The binder covers a largely greasy groove on its target, the cyclic nucleotide-binding domain-containing protein from Candidatus Desantisbacteria. Leucines, isoleucines, valines and phenylalanines form most of the surface, with lysines and glutamates around them. Every pose, contact and ranking below was computed; nothing was measured in a laboratory, so whether any of these designs binds is unknown.

Target sequence: MAKKKSFTDISSVELHNLDAVLRGINFLAQFNLGELEKLIFRLKKISFKKGKTVVKEGEPGDSFYFISKGKVGVWIKKGLSKSLIRHLGPGEYFGEMALLTGSHRTATIIVEEDAEFFVLSKDNFREILLGNPFLMDMIMQTSEKRKTELIMEKGK

Starting binder sequence: MSEEEESEEERFRRFLEEIEELYDLVQEYRERREDLSPEEKREYRRIFRRPLRALLREARRRQ

Predicted starting complex, target first:
Amino acid sequence: MAKKKSFTDISSVELHNLDAVLRGINFLAQFNLGELEKLIFRLKKISFKKGKTVVKEGEPGDSFYFISKGKVGVWIKKGLSKSLIRHLGPGEYFGEMALLTGSHRTATIIVEEDAEFFVLSKDNFREILLGNPFLMDMIMQTSEKRKTELIMEKGK
Amino acid sequence: MSEEEESEEERFRRFLEEIEELYDLVQEYRERREDLSPEEKREYRRIFRRPLRALLREARRRQ
Repeated sequence: MAKKKSFTDISSVELHNLDAVLRGINFLAQFNLGELEKLIFRLKKISFKKGKTVVKEGEPGDSFYFISKGKVGVWIKKGLSKSLIRHLGPGEYFGEMALLTGSHRTATIIVEEDAEFFVLSKDNFREILLGNPFLMDMIMQTSEKRKTELIMEKGK
Repeated sequence: MSEEEESEEERFRRFLEEIEELYDLVQEYRERREDLSPEEKREYRRIFRRPLRALLREARRRQ
């Protein structure tokens, strides 16, 4: 039987920058076969409409998100207002900082274009992604860059 | 847009499509697995491993 397509055809997905594409491909390249098999069996897929909040600053971190479609904004609290730090699109991920530290979300993620995510639980993130030293190194590097960005934005 | 940028974007979209298809196949397996014989379970695992192996080979291929 012909497979029904989702609400949004991936072939029409608009990619936001080449660096994100290249990072996504390099991320995939680091898996071994067993790890990738575990990943595919443990992923959840979730969709959010534009305007929805995916994770909220200050809440406990329980999941890692990989963006397959759409676009999100990364926001932080600055006094009584909030500040946009950056946008994320397909091939990028978020939610890693809280899981690496065992702490709370450091930013609020709000959907800017109808989005789909592959989601990995905290335990599966640690087992599959952090259990691979190359993937762990990549995720730690991203986390450090994002931590620096957060500090700089707060100091403005 | 350069030819390299278009090629890498197309390559990545293909990876996303393949991951989506594998995810759907996993959901089908989960719905059926209690009704499957051991031989059928082994066949499903073989079906998963071939496209996974191809996906890794392609991800590691240099332009």

The 63-residue binder used two helices. In the modelled complex, the first ran from target Leu18, past Val21 and Ile25, to Phe118, Lys45 and Phe41. The second covered target Ala29, Phe31, Leu33 and Leu36. This starting design was the first reference. Each variant was compared with the current reference and replaced it only if it ranked better.

## Variant 1: Leu52 to Asn, Arg60 to His

Both mutations fell on the binder's second helix. Leu52 packed against target Leu33, Leu36 and Glu37. Arg60 lay on Ala29, and its side chain hydrogen-bonded to the backbone of Ala29 and Phe31.

The variant came out far behind in the prediction, and the starting design stayed the reference. The model gave no reliable placement for either new residue. Polar Asn probably suited the greasy surface around Leu33 and Leu36 poorly, but the two changes cannot be separated.

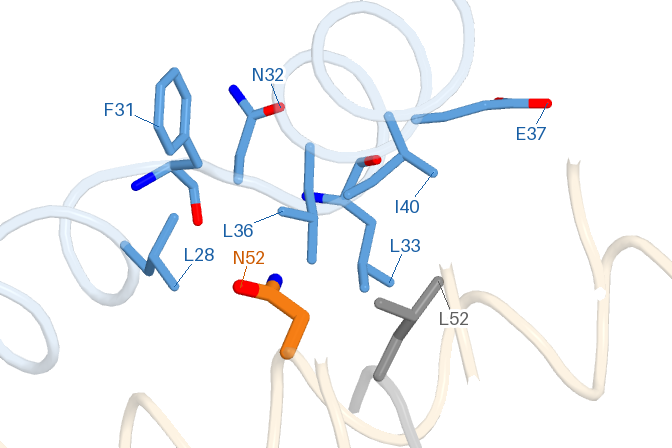
Leu52 to Asn near target Leu33, Leu36 and Glu37, with the old side chain gray, the new one orange and the target's residues blue. Only one of the repeated predictions is pictured each time, with dashes for its possible hydrogen bonds; the text goes by what most predictions agree on, which may be fewer bonds.

## Variant 2: Glu5 to Asp

Glu5, near the start of the first helix, packed against target Leu18. Asp keeps the negative charge on a shorter side chain.

The prediction barely distinguished this variant from the reference, which stayed in place. Asp5 still packed on Leu18, and elsewhere binder Glu20 exchanged packing on Lys45 for packing on Phe118. Keeping both charge and contact probably explains the small effect.

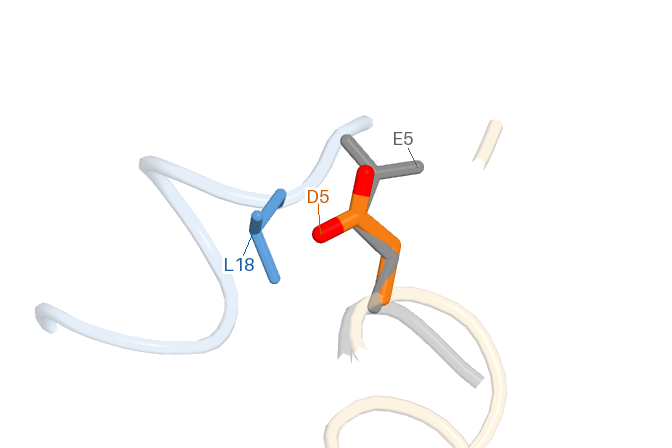
Glu5 to Asp beside target Leu18.

## Variant 3: Glu8 to Tyr, Tyr23 to Trp

Both positions were on the first helix. Glu8 packed on target Leu22. Tyr23 packed on Leu43, Lys44, Lys45 and Phe118, while its side chain hydrogen-bonded to the backbone of Lys45.

By the model, this variant was less likely to bind, so the reference did not change. Neither new side chain had a dependable pose. Trp is bulkier than Tyr and lacks its hydroxyl, which may have disturbed a well-filled site, though Tyr8 could equally have contributed.

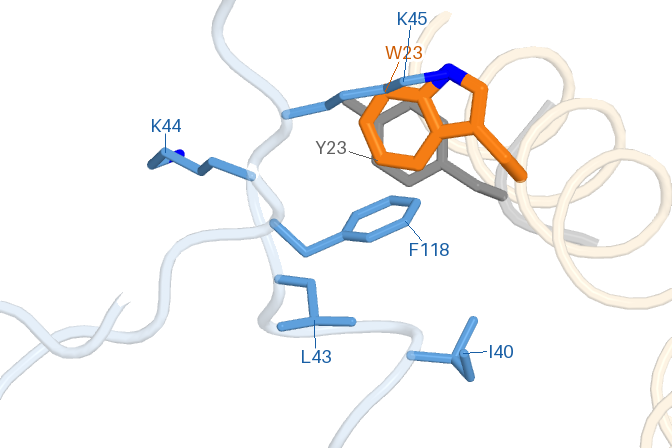
Tyr23 to Trp near target Leu43, Lys44, Lys45 and Phe118.

## Variant 4: Glu9 to Ile, Tyr29 to Phe

Glu9 packed on target Leu15 from the first helix. Tyr29, near that helix's other end, packed on Phe41.

Together the mutations were expected to help, and this variant became the reference. Ile9 now packed on Leu18, while Phe29 made only a light contact with Phe41. Binder Phe48 also gained contacts with Glu37 and Ile40. An uncharged, greasy Ile plausibly suits a leucine-lined surface better than Glu, but the pair was never split, so neither mutation can claim the gain.

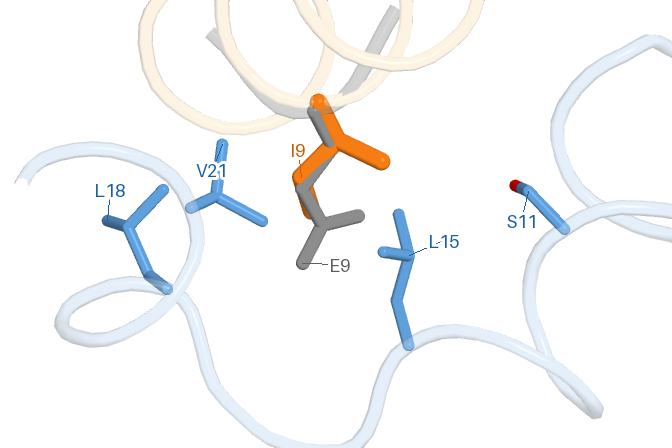
Glu9 to Ile near target Leu15, Leu18 and Val21.

## Variant 5: Arg13 to Gln, Arg53 to Tyr

In the new reference, Arg13 on the first helix had no steady contact with the target. Arg53, on the second, packed on Leu33.

The model saw no real difference, and the reference was kept. Gln13 also lacked a steady contact, Tyr53 only grazed Leu33, and binder Phe12 lost its packing on Pro90. The simplest inference is that neither arginine mattered much here, although two opposing effects could have cancelled.

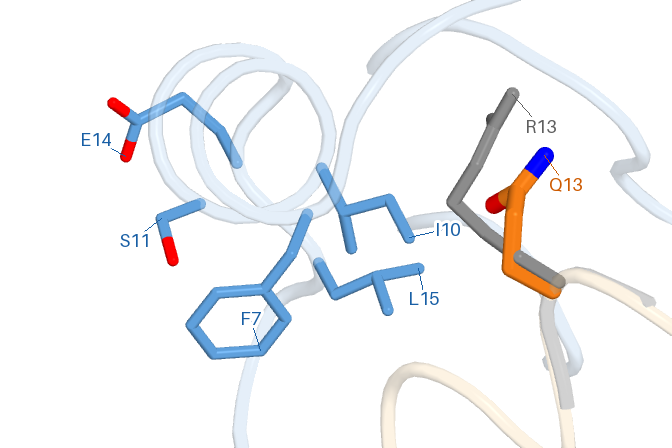
Arg13 to Gln near target Ile10, Glu14 and Leu15.

## Variant 6: Ile19 to Leu

Ile19 sat midway along the first helix and packed on target Phe118. Leu has the same number of carbons and the same greasy character, but branches at a different point.

This single mutation put the variant far behind in the prediction, leaving the reference unchanged. Leu19 still packed on Phe118. Other binder residues lost contacts, however: Phe12 with Gly24, Phe15 with Ile25, and Phe48 with Glu37. Side-chain shape may therefore matter at this position, but the contacts do not fully account for so large a drop.

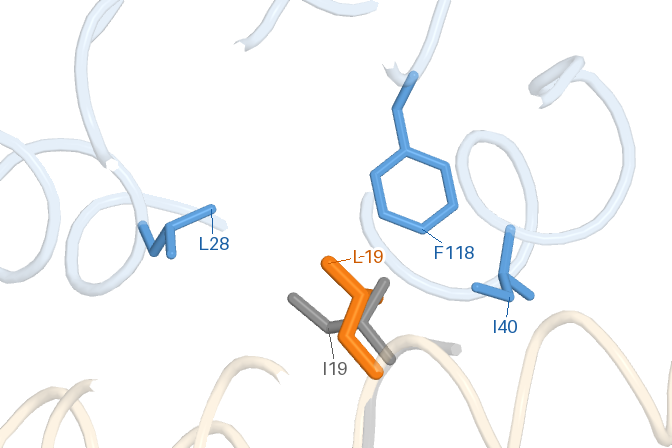
Ile19 to Leu near target Leu28, Ile40 and Phe118.

## Variant 7: Arg11 to Asn, Phe12 to Arg

Arg11 only brushed target Ile25. Its neighbor Phe12 was much more involved, packing on Val21, Gly24, Ile25, Pro90 and Gly91.

The pair was expected to hurt badly, and the reference held. No trustworthy pose emerged for either replacement. Putting a charged Arg where an aromatic ring had met a greasy pocket is the likelier cause, although Asn11 was not tested alone.

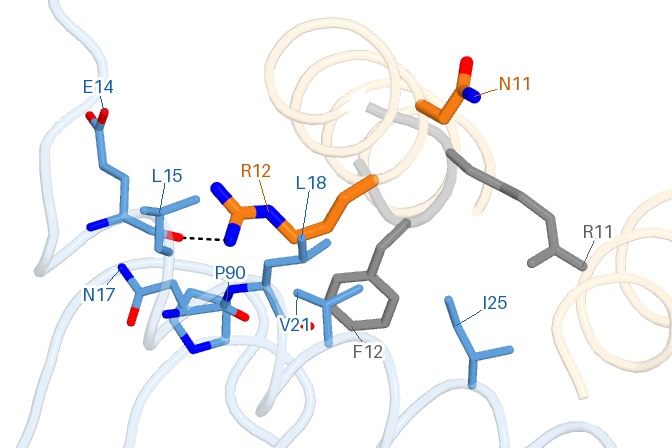
Phe12 to Arg and Arg11 to Asn near target Val21, Ile25 and Pro90.

## Variant 8: Glu5 to Phe, Tyr23 to Phe

Glu5 packed on target Leu18. Tyr23 packed on Leu43, Lys44, Lys45 and Phe118 and hydrogen-bonded through its side chain to the backbone of Lys45.

Far less likely to bind, by the model, this variant left the reference in place. Phe5 actually touched more of the target, adding Ile10 and Glu14 to Leu18. Phe23 kept all of Tyr23's packing but, without a hydroxyl, lost the hydrogen bond. That loss may have contributed, but Phe5 changed at the same time, and Phe48 lost its contacts with Glu37 and Ile40.

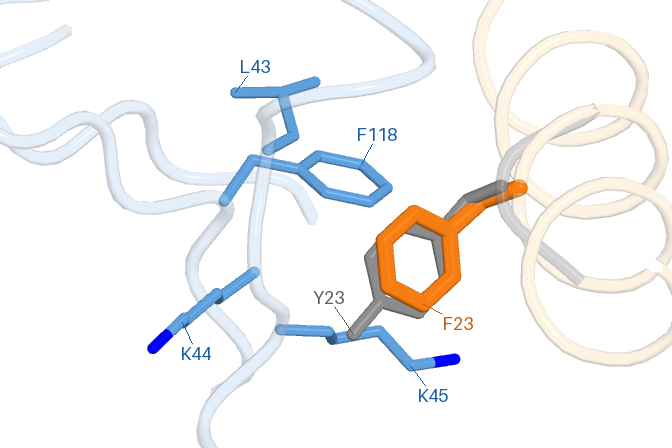
Tyr23 to Phe near target Leu43, Lys44, Lys45 and Phe118, with the old binder laid onto the new pose.

## Variant 9: Glu20 to Leu, Arg49 to Tyr

Glu20, on the first helix, formed a salt bridge with target Lys45 but also lay close to the like-charged Glu116. On the second helix, Arg49 packed on Glu37 and formed a salt bridge with it.

The result fell far behind in the prediction, with no change of reference. Leu20 packed on Phe118, and Tyr49 kept contact with Glu37 through packing and a hydrogen bond. Both salt bridges were gone, a plausible reason for the drop, though the share owed to each is unknown.

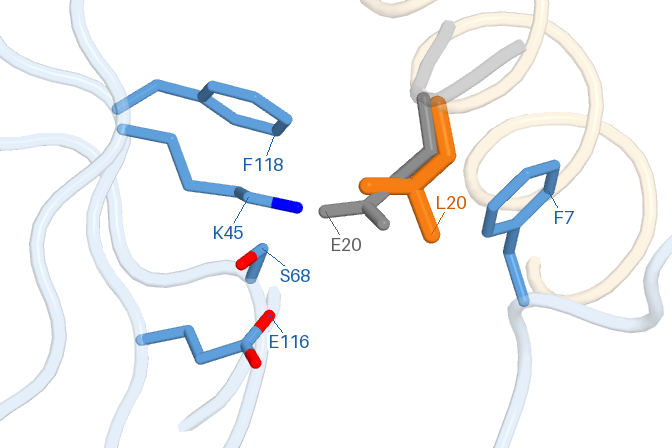
Glu20 to Leu near target Lys45, Ser68, Glu116 and Phe118.

## Variant 10: Leu16 to Val

Leu16 packed on target Phe66 and Ser68 from the first helix. Val is also greasy, but smaller.

The two designs were nearly level in the prediction, so the reference stayed. Val16 kept Ser68 and lost Phe66, which binder Phe12 now touched instead. Glu20's salt bridge with Lys45 and Tyr23's packing on Phe118 also disappeared. The modest change in size may have been tolerated, but the contacts do not show what offset these losses.

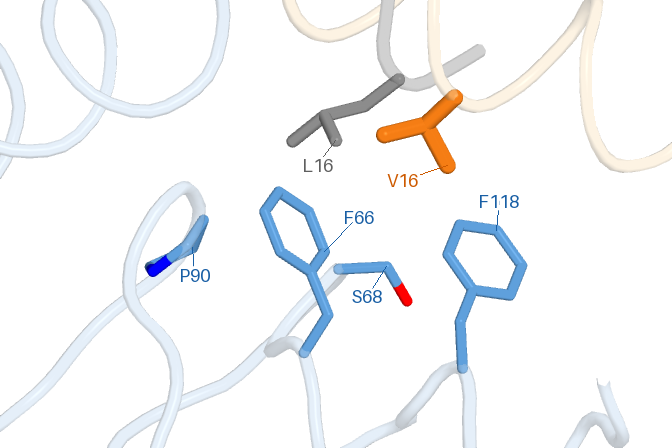
Leu16 to Val near target Phe66, Ser68 and Phe118.

## Variant 11: Ile9 to Asp, Val26 to Met

Ile9, carried in the reference since variant 4, packed on target Leu18. Val26, farther along the same helix, packed on Phe41.

The model rated this combination far less likely to bind, and the reference remained. Neither Asp9 nor Met26 could be placed with confidence. A negative charge near Leu18 is a reasonable suspect, but the longer Met side chain may also have contributed.

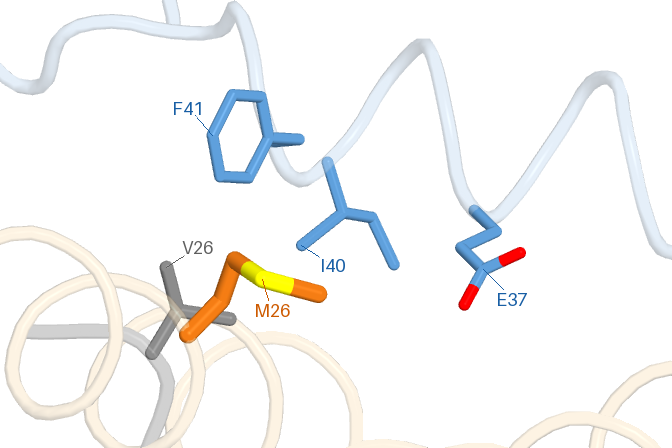
Val26 to Met near target Glu37, Ile40 and Phe41.

## Variant 12: Glu5 to Asp, Leu16 to Phe

Glu5 packed on target Leu18, and Leu16 on Phe66 and Ser68.

The double mutant came out far behind in the prediction and was not carried forward. Both new residues kept the old contacts, but others were lost: Phe12 with Gly24, Leu56 with Asn32, and Ala59 with Leu28. Asp5 alone had made little difference in the starting design, so suspicion falls on the larger Phe16, which may have shifted the binder slightly.

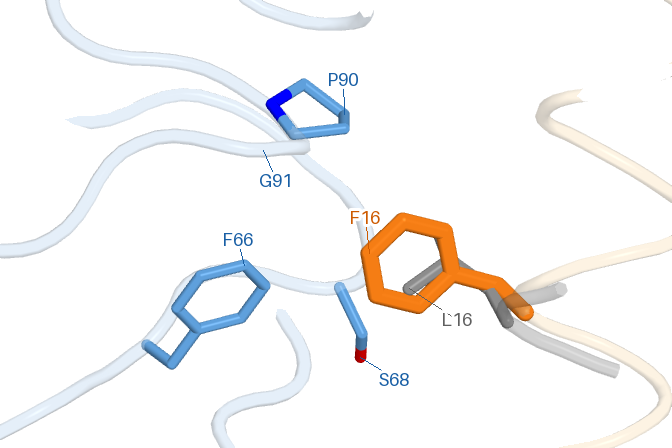
Leu16 to Phe near target Phe66, Ser68 and Pro90.

## Variant 13: Leu52 to Ala

Leu52 packed on target Leu33, Leu36 and Glu37 from the second helix. Ala keeps the position nonpolar but removes most of the side chain.

This mutation was expected to help, and the variant became the reference. Ala52 only lightly touched Leu33 and Leu36. Meanwhile, Arg49 gained packing on Leu33 and Val26 gained Ile40, while Leu16 lost Ser68 and Leu22 lost Ile40. A smaller side chain may have relieved crowding, though the contacts alone do not prove it.

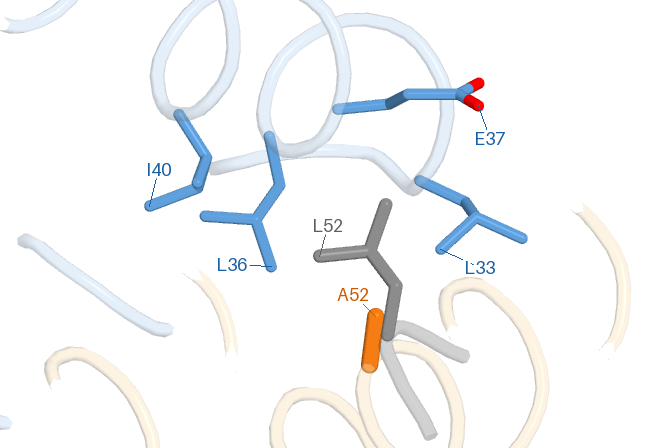
Leu52 to Ala near target Leu33, Leu36 and Glu37.

## Variant 14: Val26 to Ala, Glu31 to Arg

In the updated reference, Val26 packed on target Ile40 and Phe41. Glu31, toward the end of the first helix, had no steady target contact.

The variant came out ahead in the prediction and became the new reference. Ala26 kept Phe41 but lost Ile40, Arg31 still touched nothing steadily, and Tyr23 no longer packed on Lys44. The contacts therefore do not explain the gain, and it cannot be assigned to either mutation.

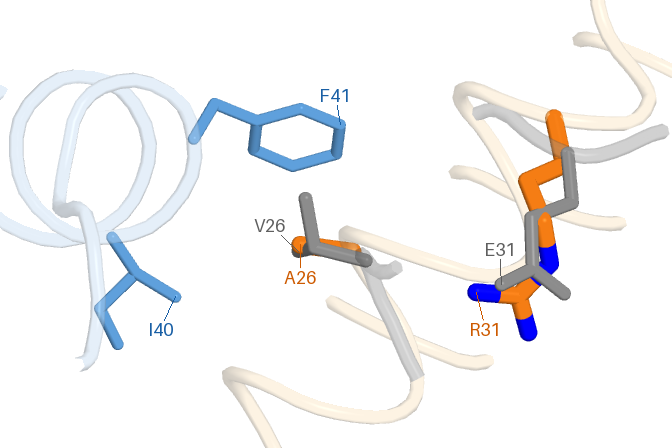
Val26 to Ala and Glu31 to Arg near target Ile40 and Phe41.

## Variant 15: Arg30 to Met

Arg30, on the first helix, packed on target Phe41, and its side chain hydrogen-bonded to that residue's backbone.

The model predicted little change, so the reference stayed. Met30 still packed on Phe41 but lost the hydrogen bond, while Arg49 gained packing on Glu37. Retained greasy contact may have compensated for the lost polar one.

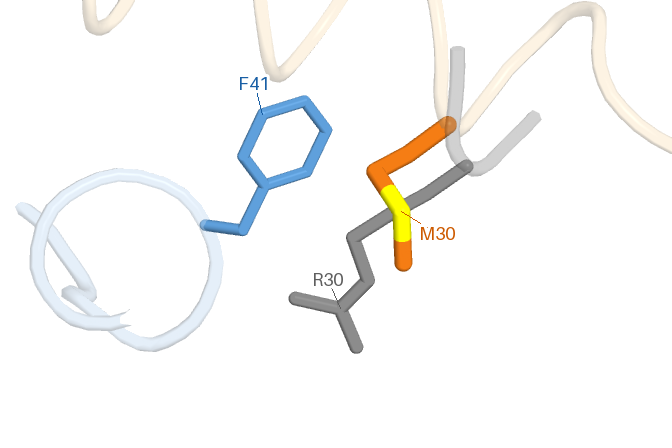
Arg30 to Met beside target Phe41.

## Variant 16: Phe48 to Ile

Phe48, on the second helix, packed on target Glu37, Ile40 and Phe41.

The mutation was expected to hurt, and the reference was kept. Ile48 touched only Phe41. Ala26 picked up Ile40 and Arg49 packed on Glu37, but these gains did not restore the ranking. The likely reason is that Ile, smaller and not aromatic, covered less of this patch.

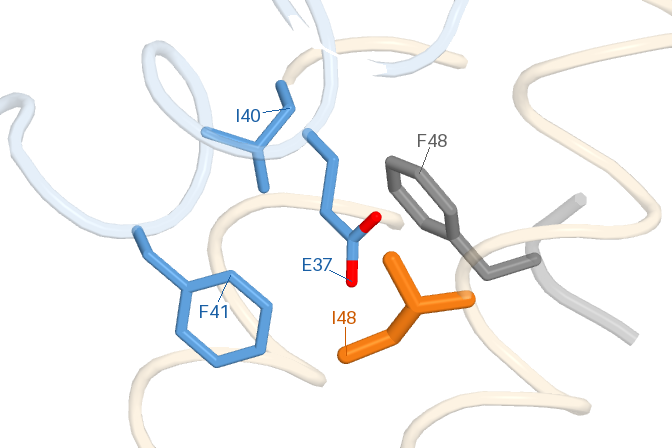
Phe48 to Ile near target Glu37, Ile40 and Phe41.

## Variant 17: Ile9 to Glu, Phe12 to Leu

In the current reference, Ile9 only lightly touched target Val21. Phe12 packed on Val21, Gly24, Ile25 and Gly91.

Less likely to bind, by the model, this variant did not displace the reference. Glu9 still grazed Val21, and Leu12 lost only Gly24 from Phe12's set. Arg13's salt bridge with Glu14 vanished, as did the packing of Leu55 and Ala59 on Leu28. The smaller Leu12 may have filled the pocket less well, but the charge at position 9 changed too.

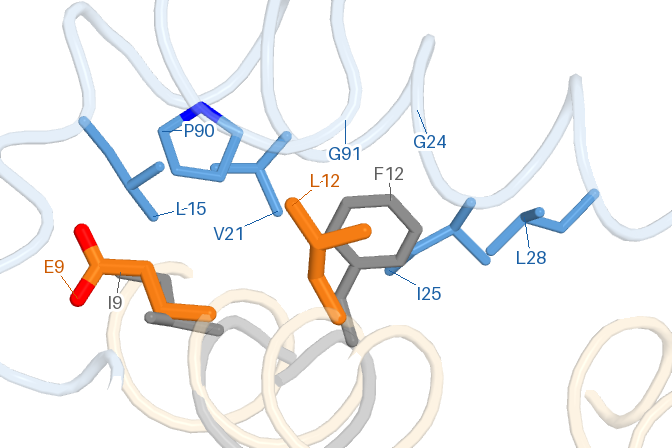
Phe12 to Leu and Ile9 to Glu near target Val21, Gly24, Ile25 and Gly91.

## The final design

The best design overall was the reference set by variant 14. It carried Ile9, Ala26, Phe29, Arg31 and Ala52, and ranked far ahead of the starting design in the prediction.

Final binder sequence: MSEEEESEIERFRRFLEEIEELYDLAQEFRRRREDLSPEEKREYRRIFRRPARALLREARRRQ

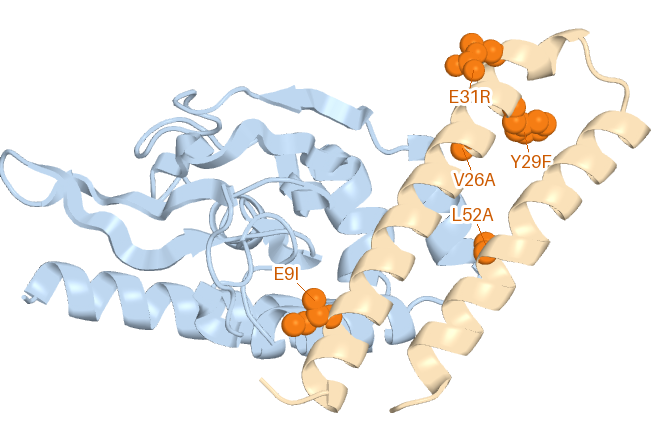
The whole final complex, with the target pale blue, the binder pale orange, and the side chains that differ from the start shown as orange spheres.

## What this target wants from a binder

The predictions favored a greasy first helix with a few well-placed polar groups. Phe12 served the pocket around target Val21 and Ile25; both variants that replaced it fell behind, though each carried a second mutation. Ile19 faced Phe118, and even Leu was predicted to be much worse there. At position 16, Leu and Val ranked alike, while Phe came with a large drop in a double mutant.

Tyr23 combined packing around Lys45 and Phe118 with a hydrogen bond to the Lys45 backbone. Replacing it with Trp or Phe coincided with worse rankings, always alongside another change. Glu20 and Arg49 offered charges matching Lys45 and Glu37, and losing both together was costly in the prediction. By contrast, Arg30's hydrogen bond seemed dispensable when Met kept the packing on Phe41.

On the second helix, a large aromatic side chain at position 48 was favored over Ile for covering Glu37, Ile40 and Phe41. Small, nonpolar Ala was favored over Leu at position 52, whereas Asn appeared only in a much weaker pair. Ala26 and Ile9 also belonged to improved pairs, so their individual value remains uncertain.

For the next design, the predictions favor keeping Phe12, Ile19, Tyr23 and Phe48, and avoiding charge against the greasy groove. They also caution against assuming that more contact is better: Ala52 touched less than Leu52 yet ranked higher, while Phe5 touched more than Glu5 in a variant that ranked far lower.